Side-chain replacements in a nanobody against a Bacteroidales peptidyl-prolyl isomerase

The binder, a nanobody, covers a largely aromatic and aliphatic surface formed by strands and helices of a peptidyl-prolyl cis-trans isomerase from Bacteroidales, together with the loops that border it. All structures and outcomes described here are computational predictions, and none comes from an assay.

Target sequence: MPQVDNTYKLRNQEFLQEYAQKPGVKIMFNGVMYREISKGNGPKPSPKSFVTVHYVGKLINGKVFDQTQKGRPATFRLNELITGWITSLREMPCGSRWEIVIPYNLGYGSRPSGPIKAFSTLIFDITLLDVR

Starting binder sequence: QVQLQESGGGLVQAGGSLRLSCTTSGLTDSNYLISWFRQAPGEEREFVGAIVWLTGFTDYADSVKGRFTISRDNAKNTFYLQMNSLKTEDTAVYYCAAIRWSGVSRGREYDYWGQGTQVTVSS

The two are predicted to dock like this:
């Protein structure tokens, strides 16, 4: 019986509730939550922008599922990323570093994706280095 | 068109090592997870490990962690599975697969699979 999915879903939802109560946390209209680690003063991306970032992505148990290596940032077209990234980075001045918490419906949803189990809350530490 | 071809399988004694290769063609950007899976007779296909192409980040199943390592050639069209300290329970057909994914990008619907290479670990 696939009971682990129901318990895991609840733990991921509980994490969101706990995070929302932490000092400095802001909540976007669609439920993405974030905390500003440092503020930048550059332009904010548009959906058609290319964004160059350093990031670490974690699950609620602390397991890293993806990260850039030091000195090797990644460049993406913003509108090709998961919804939680699109909505977050559109509000993020270039030069900023944010911690971002993405509910599963704004991430990979109710089915597995690579190493990401269904219903996963995603936690990102993102530094926005360049917007083009 | 993405195509994947495994090689390097064979017979090896327990405790030994083997390196599998996955030669890729048709990967037009770096938004792929390159994964190794294995399937023993009568068993379901099992995740072994993966490398996020863009970032180089690797992840492994607990059953192989510390013994297996995934890497990419400098030529960037071949991925390797280095298998050390092999056990008889590692006997399986090993597959490489490409999944449109990075830890931040939307997935594509298509998965690509190699044909598999047999690894047999004798006691």
């Amino acid at each position: 019986m696939p009971q682990v999915d129901n318990t895991y879903k609840l733990r991921n939802q509980e994490f969101l509730q706990e995070y929302a109560q932490k000092p400095g946390v802001k909540i976007m209209f669609n439920g993405v939550m974030y905390r500003e680690i440092s503020k930048g003063n550059g332009p904010k991306p548009s959906p058609k922008s290319f964004v160059t970032v350093h990031y670490v992505g974690k699950l609620i148990n602390g397991k890293v599922f993806d990260q850039t290596q030091k000195g090797r940032p990644a460049t993406f077209r913003l509108n090709e990323l998961i919804t939680g990234w699109i909505t977050s980075l559109r509000e993020m001045p270039c030069g900023s570093r944010w911690e971002i918490v993405i509910p599963y419906n704004l991430g990979y949803g109710s089915r597995p994706s690579g190493p990401i189990k269904a219903f996963s809350t995603l936690i990102f530490d993102i530094t926005l280095l360049d917007v083009r | 068109q993405v195509q994947l071809q495994e090689s390097g399988g064979g017979l090896v004694q327990a405790g030994g090592s083997l390196r599998l290769s996955c030669t890729t063609s048709g990967l037009t950007d770096s938004n792929y997870l390159i994964s190794w899976f294995r399937q023993a007779p009568g068993e379901e296909r099992e995740f072994v490990g993966a490398i996020v192409w863009l970032t180089g980040f690797t992840d492994y199943a607990d059953s192989v962690k510390g013994r297996f390592t995934i890497s990419r050639d400098n030529a960037k069209n071949t991925f390797y599975l280095q298998m050390n300290s092999l056990k008889t329970e590692d006997t399986a057909v090993y597959y490489c697969a490409a999944i449109r994914w990075s830890g931040v990008s939307r997935g594509r619907e298509y998965d690509y699979w190699g044909q598999g290479t047999q690894v047999t670990v004798s006691s």

Numbering is sequential along each chain and follows no antibody scheme. In the starting model, the binder's CDR3 places Val104 against target Tyr55, Phe76, Trp85 and Phe124, with Trp101 and Arg106 making contacts on either side. Its CDR2 lies mainly along target residues Lys63 to Thr68. This design is the initial running best, and each variant is made from the running best and compared with it.

Under R106H, predicted binding to the target is severely impaired. The binder's Arg106, in CDR3, hydrogen-bonds to the backbone of target Asn79 and Leu81, while its own backbone pairs with that of Glu80. The variant has no reliable modelled pose, but the shorter, mostly neutral histidine probably cannot reproduce the side-chain bonds.

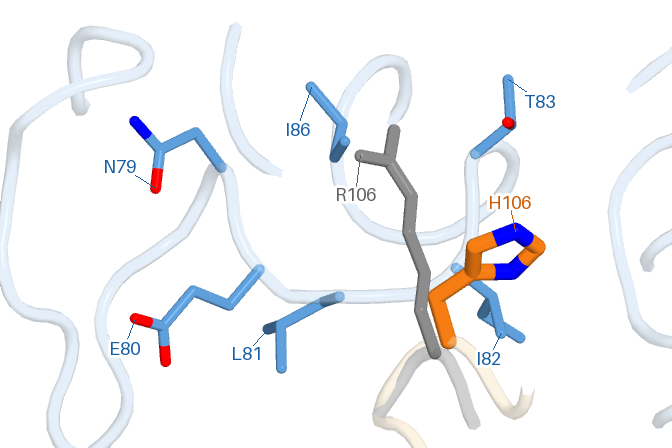
R106H near target Asn79, Glu80 and Leu81, with the old side chain in gray, the new one in orange and target residues in blue. Here and below, any dashes link polar atoms that lie close in one sampled model; the text goes by what most predictions agree on, which may be fewer bonds.

The S102I variant is predicted to associate far less readily than the running best. The binder's Ser102 bonds through its backbone to target Tyr108, and with isoleucine the complex cannot be placed with confidence. A bulky, branched side chain may crowd this part of CDR3 or distort its backbone.

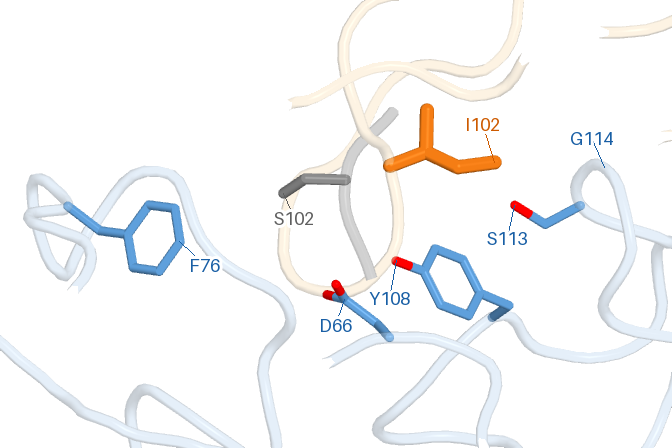
S102I with target Asp66, Phe76 and Tyr108.

With F57A, the binder is expected to bind the target much less avidly. Its Phe57, in CDR2, lies across target Val64, Phe65, Asp66 and Gln67. No dependable pose emerges for alanine, whose methyl group would presumably leave most of that surface uncovered.

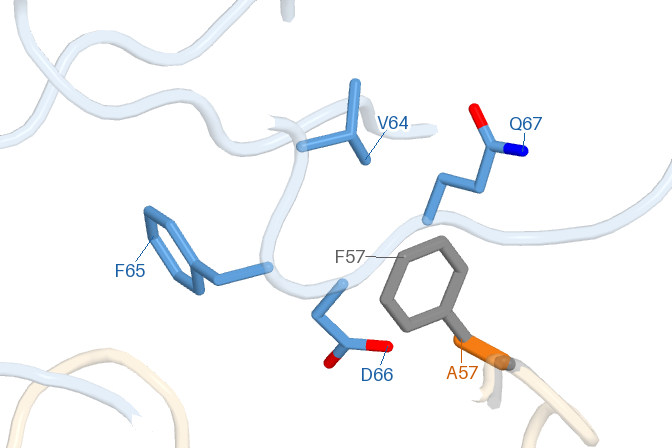
F57A laid onto the earlier pose, beside target Val64 to Gln67.

R106I is a predicted loss for binding. Isoleucine keeps the backbone pairing with target Glu80 and rests against Leu81 and Ile82, but gives up arginine's hydrogen bonds to Asn79 and Leu81. The added nonpolar contact apparently does not make up for them.

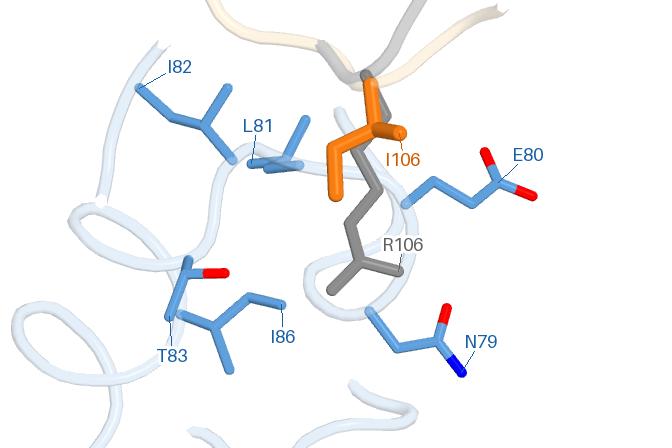
R106I with target Asn79, Glu80, Leu81 and Ile82.

The replacement modelled next is R106K, and it appears to impair binding. Lysine retains the positive charge and the bonds to target Asn79 and Glu80, but touches Leu81 without bonding to it. Elsewhere, binder Trp101 loses contact with target Tyr108, while binder Thr55 gains packing against Asp66. Charge alone seems insufficient: arginine's broad guanidinium group can bridge separate backbone carbonyls more easily than lysine's amine.

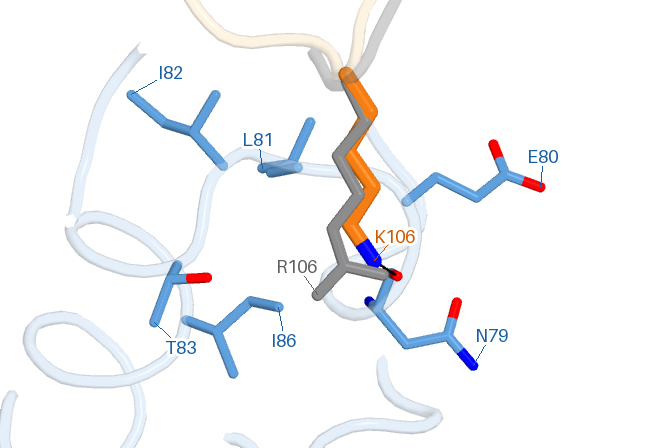
R106K with target Asn79, Glu80 and Leu81.

Relative to the running best, F57G makes the nanobody a far poorer predicted binder. Glycine removes the entire side chain that covers target Val64 to Gln67, and the pose is again uncertain. Together with the alanine result, this points to the missing ring, although added loop flexibility may contribute.

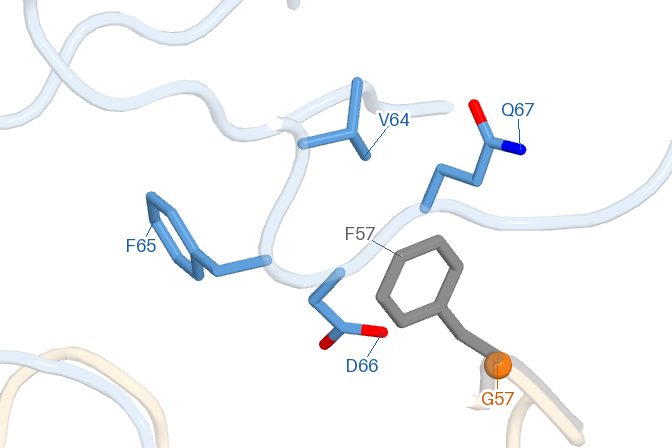
F57G laid onto the earlier pose, beside target Val64 to Gln67.

Under T55V, D59L and I99M together, predicted binding is improved, and this variant becomes the running best. Binder Val55 gives up threonine's hydrogen bonds to target Asp66 and Gln67 and lies along Val64 to Gln67. Binder Leu59 exchanges aspartate's salt bridge with target Lys63 for contact with Pro115 and Lys117. Position 99, in CDR3, makes no consistent target contact before or after.

Neighboring residues also shift: binder Leu33 and Val52 reach target Pro115, Val52 and Phe57 leave target Asp66, and Leu54 moves from target Phe76 to Gln69. Nonpolar packing around the proline may explain the gain, but no single replacement can be credited.

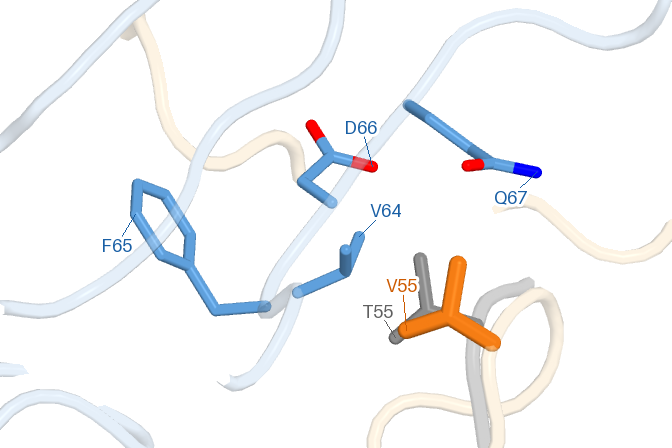
T55V beside target Val64 to Gln67, with the old binder laid onto the new pose.

The V104A variant is computed to associate more readily than the running best and is carried forward. Alanine keeps contact with target Phe76 and Trp85 and the backbone bond to Ile82, but loses valine's contacts with Tyr55, Phe124 and Tyr108. Meanwhile, binder Ser102 gains a hydrogen bond to target Tyr55, and binder Trp101 meets target Phe65. The smaller side chain may let the surrounding loop seat better.

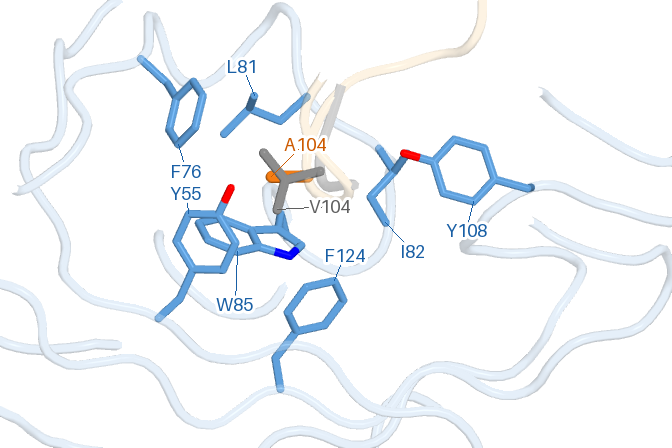
V104A among target Tyr55, Phe76, Trp85 and Phe124.

With L33V, the binder is expected to bind more avidly, and the replacement joins the running best. In CDR1, Leu33 touches target Gly114 and Pro115, whereas valine touches only Pro115. Binder Ala50 now reaches that proline too, although Ser102 loses its bond to target Tyr55. A shorter side chain plausibly lets the proline settle closer to the binder.

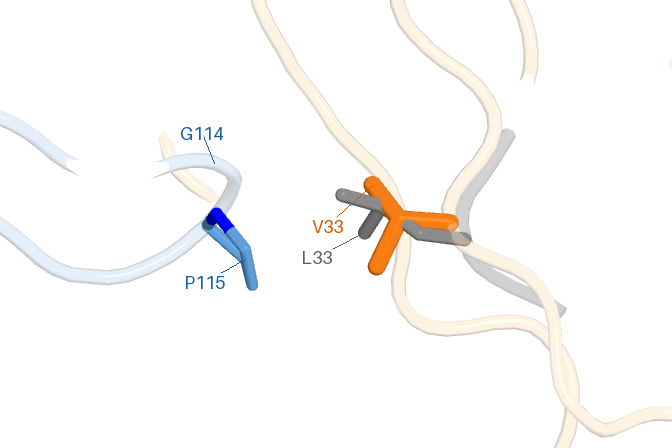
L33V with target Gly114 and Pro115.

The combination of F57H, A104P and G107F is a large predicted loss for binding. Binder Phe57 by now spans target Leu59, Lys63, Val64, Phe65 and Pro115; histidine keeps only Phe65 and Pro115, adding a hydrogen bond to the latter's backbone. Pro104 adds contact with target Leu81 and Ile82, and Phe107 meets target Glu80, whereas glycine grazes Tyr108 and Ser113. Binder Trp101 and Ser102 lose contacts as Gly103 and Arg106 gain some. Reduced coverage at position 57 and a reshaped CDR3 are both possible causes, and they cannot be separated.

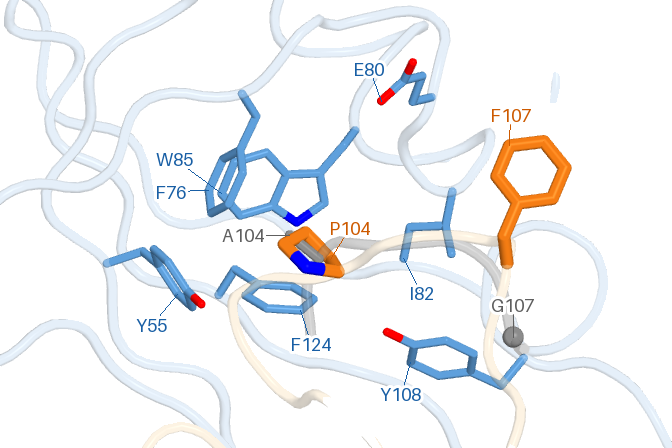
A104P and G107F with target Phe76, Glu80, Ile82 and Trp85.

Modelled alone, S105G appears to leave binding about the same, so the running best keeps serine. Either residue bonds to target Tyr108 through its backbone, which suggests that the hydroxyl matters little. Nearby, binder Ser102 gains contact with target Tyr55 and Ala104 with Leu81, while Arg106 loses its bond to Asn79 and its packing against Glu80.

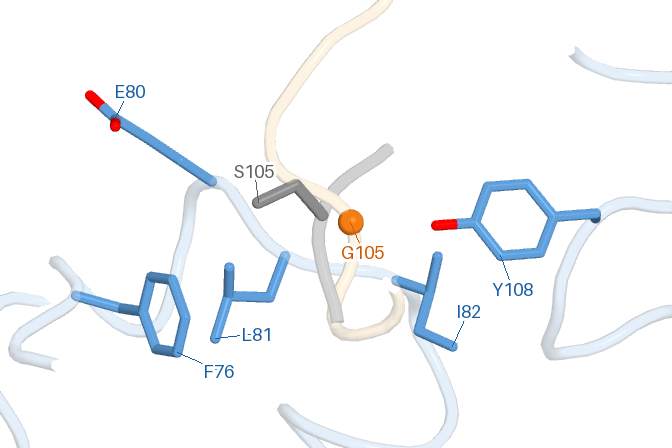
S105G with target Glu80, Leu81 and Tyr108.

Relative to the running best, L59K makes the nanobody a poorer predicted binder. Its Leu59 rests against target Pro115, Ile116 and Lys117. Lysine keeps only Pro115 of these and adds a hydrogen bond to the Gly114 backbone. Lost packing, perhaps with repulsion from target Lys117, seems to outweigh the new bond.

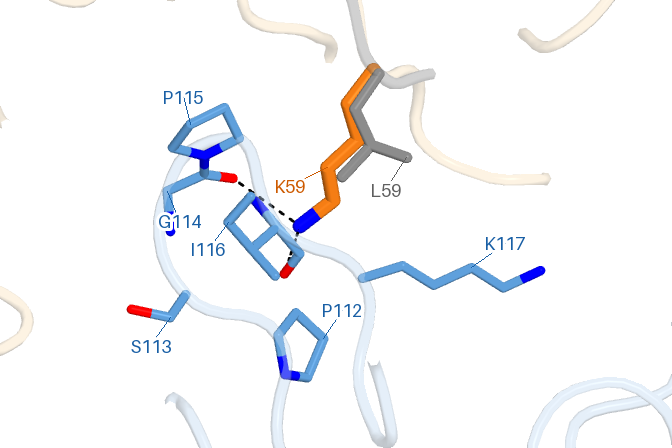
L59K beside target Gly114, Pro115, Ile116 and Lys117.

Under L54T, L59V and W101I, computed binding is greatly impaired. In the running best, Leu54 contacts target Gln67 and Gln69, Leu59 covers target Pro115 to Lys117, and Trp101 bridges target Phe65 and Asp66 to Pro115 and Ile116. Each replacement shrinks a side chain, and no trustworthy pose results. Loss of the broad indole is a plausible cause, but its effect is not isolated.

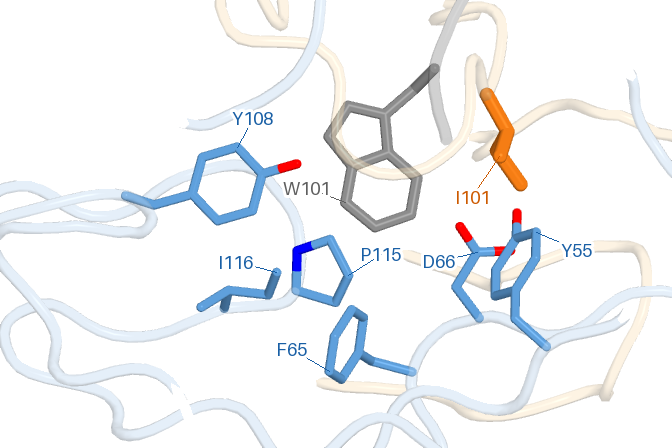
W101I with target Phe65, Asp66, Pro115 and Ile116.

The A104D variant is predicted to associate much less readily than the running best. Binder Ala104 sits against target Phe76 and Trp85, and the aspartate variant finds no settled position. Burying a carboxylate among aromatic rings probably strips away its water with little compensation.

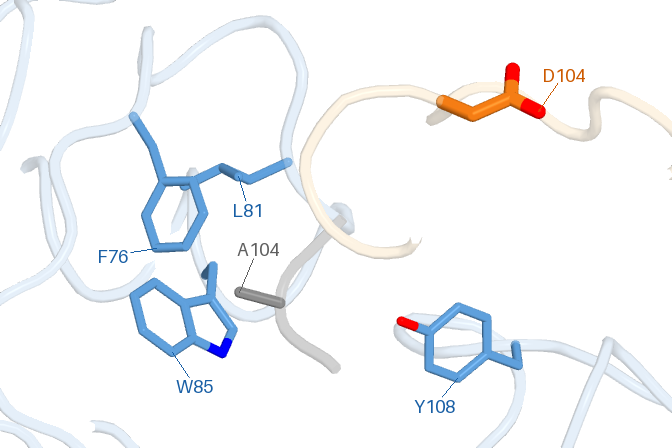
A104D laid onto the earlier pose, near target Phe76, Leu81 and Trp85.

With Y110T, the binder is expected to bind less avidly. Its Tyr110, in CDR3, only grazes target Gly114, and threonine makes no lasting contact. Binder Ala50 also loses target Pro115, and Arg106 loses its bond to target Asn79. The tyrosine may therefore act indirectly, by supporting the shape of the binding loops.

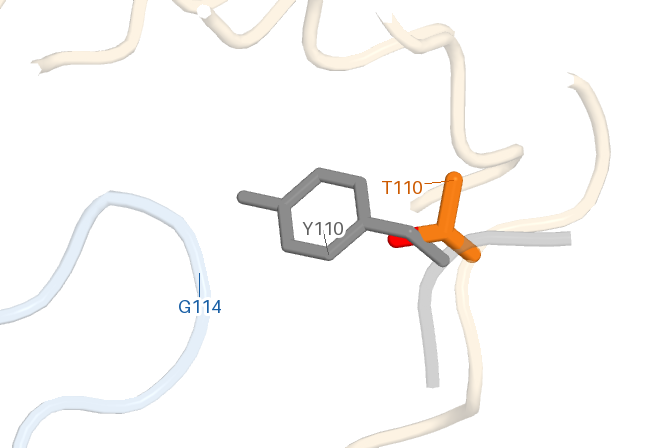
Y110T with target Gly114.

F57W is a large loss for computed binding. The binder's phenylalanine fits among target Leu59, Lys63, Val64, Phe65 and Pro115, whereas tryptophan yields no reliable pose. Since alanine and glycine also fare badly in the starting design, the site seems to need a ring of closely matched size.

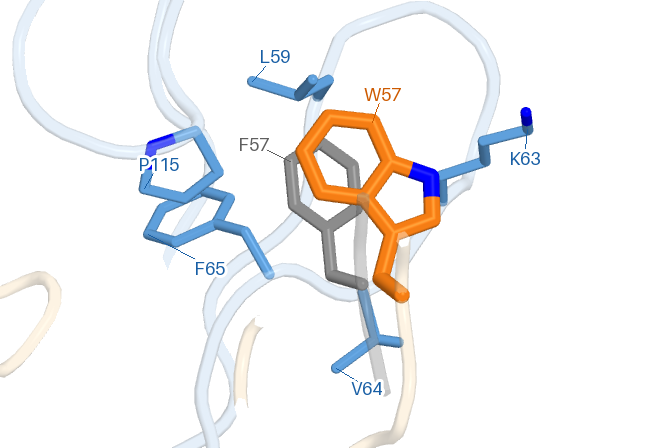
F57W among target Leu59, Lys63, Val64, Phe65 and Pro115.

Modelled together, V52F, G103R and G107R appear to impair binding severely. Binder Val52 touches target Pro115, Gly103 bonds through its backbone to target Asp66 and Tyr108, and Gly107 brushes target Tyr108 and Ser113. The variant's placement is uncertain. Crowding is likely, since every new side chain is larger, but any of them could be responsible.

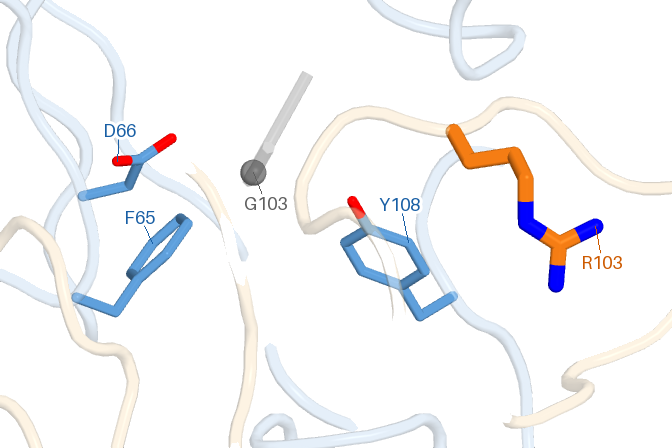
G103R laid onto the earlier pose, near target Phe65, Asp66 and Tyr108.

Relative to the running best, Y110L makes the nanobody a far poorer predicted binder. Leucine lacks tyrosine's marginal contact with target Gly114, and binder Ala50 again loses target Pro115, although Ser102 and Arg106 gain hydrogen bonds to target Tyr55 and Glu80, respectively. These contacts do not explain the size of the loss, and a structural role for tyrosine remains an inference.

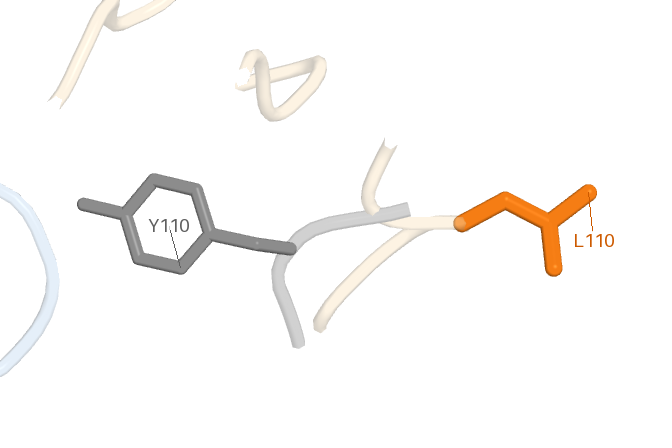
Y110L, with the old binder laid onto the new pose and no target residue close enough to be drawn.

The best design overall carries L33V, T55V, D59L, I99M and V104A. It is predicted to bind far better than the starting design, and its interface is modelled with confidence.

Final binder sequence: QVQLQESGGGLVQAGGSLRLSCTTSGLTDSNYVISWFRQAPGEEREFVGAIVWLVGFTLYADSVKGRFTISRDNAKNTFYLQMNSLKTEDTAVYYCAAMRWSGASRGREYDYWGQGTQVTVSS

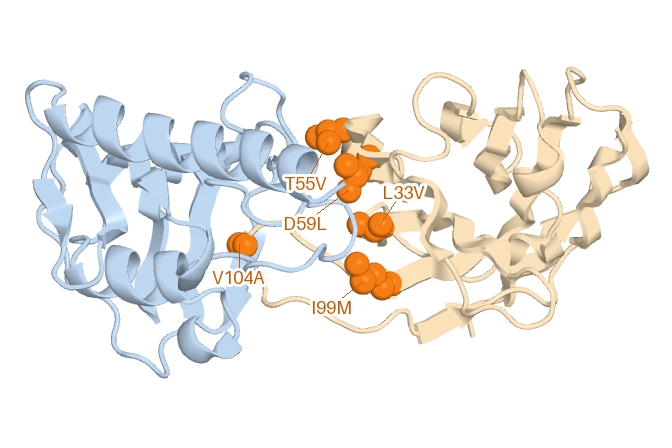
The final complex, with the target in pale blue, the binder in pale orange and side chains that differ from the start as orange spheres.

Against this target, the predictions favor small residues at binder positions 102 to 105, whose backbone bonds to target Asp66, Ile82 and Tyr108. Alanine is preferred to valine at 104, facing target Phe76 and Trp85, while 105 accepts serine or glycine. This stretch is flanked by Trp101, which spans target Phe65 and Pro115, and by Arg106, whose hydrogen bonds to the target backbone appear hard to replace. The predictions also favor phenylalanine at binder position 57 and modest nonpolar side chains around target Pro115, supplied by Val33, Ala50, Val52 and Leu59. Binder Val55 extends the packing along target Val64 to Gln67, though it and Met99 are supported only as part of a combination.

The predictions argue against a bulky, branched residue at binder position 102, a negative charge at 104, lysine at 59, a much smaller or a larger side chain at 57, and histidine, isoleucine or lysine at 106. They also favor keeping Tyr110, even though it scarcely touches the target.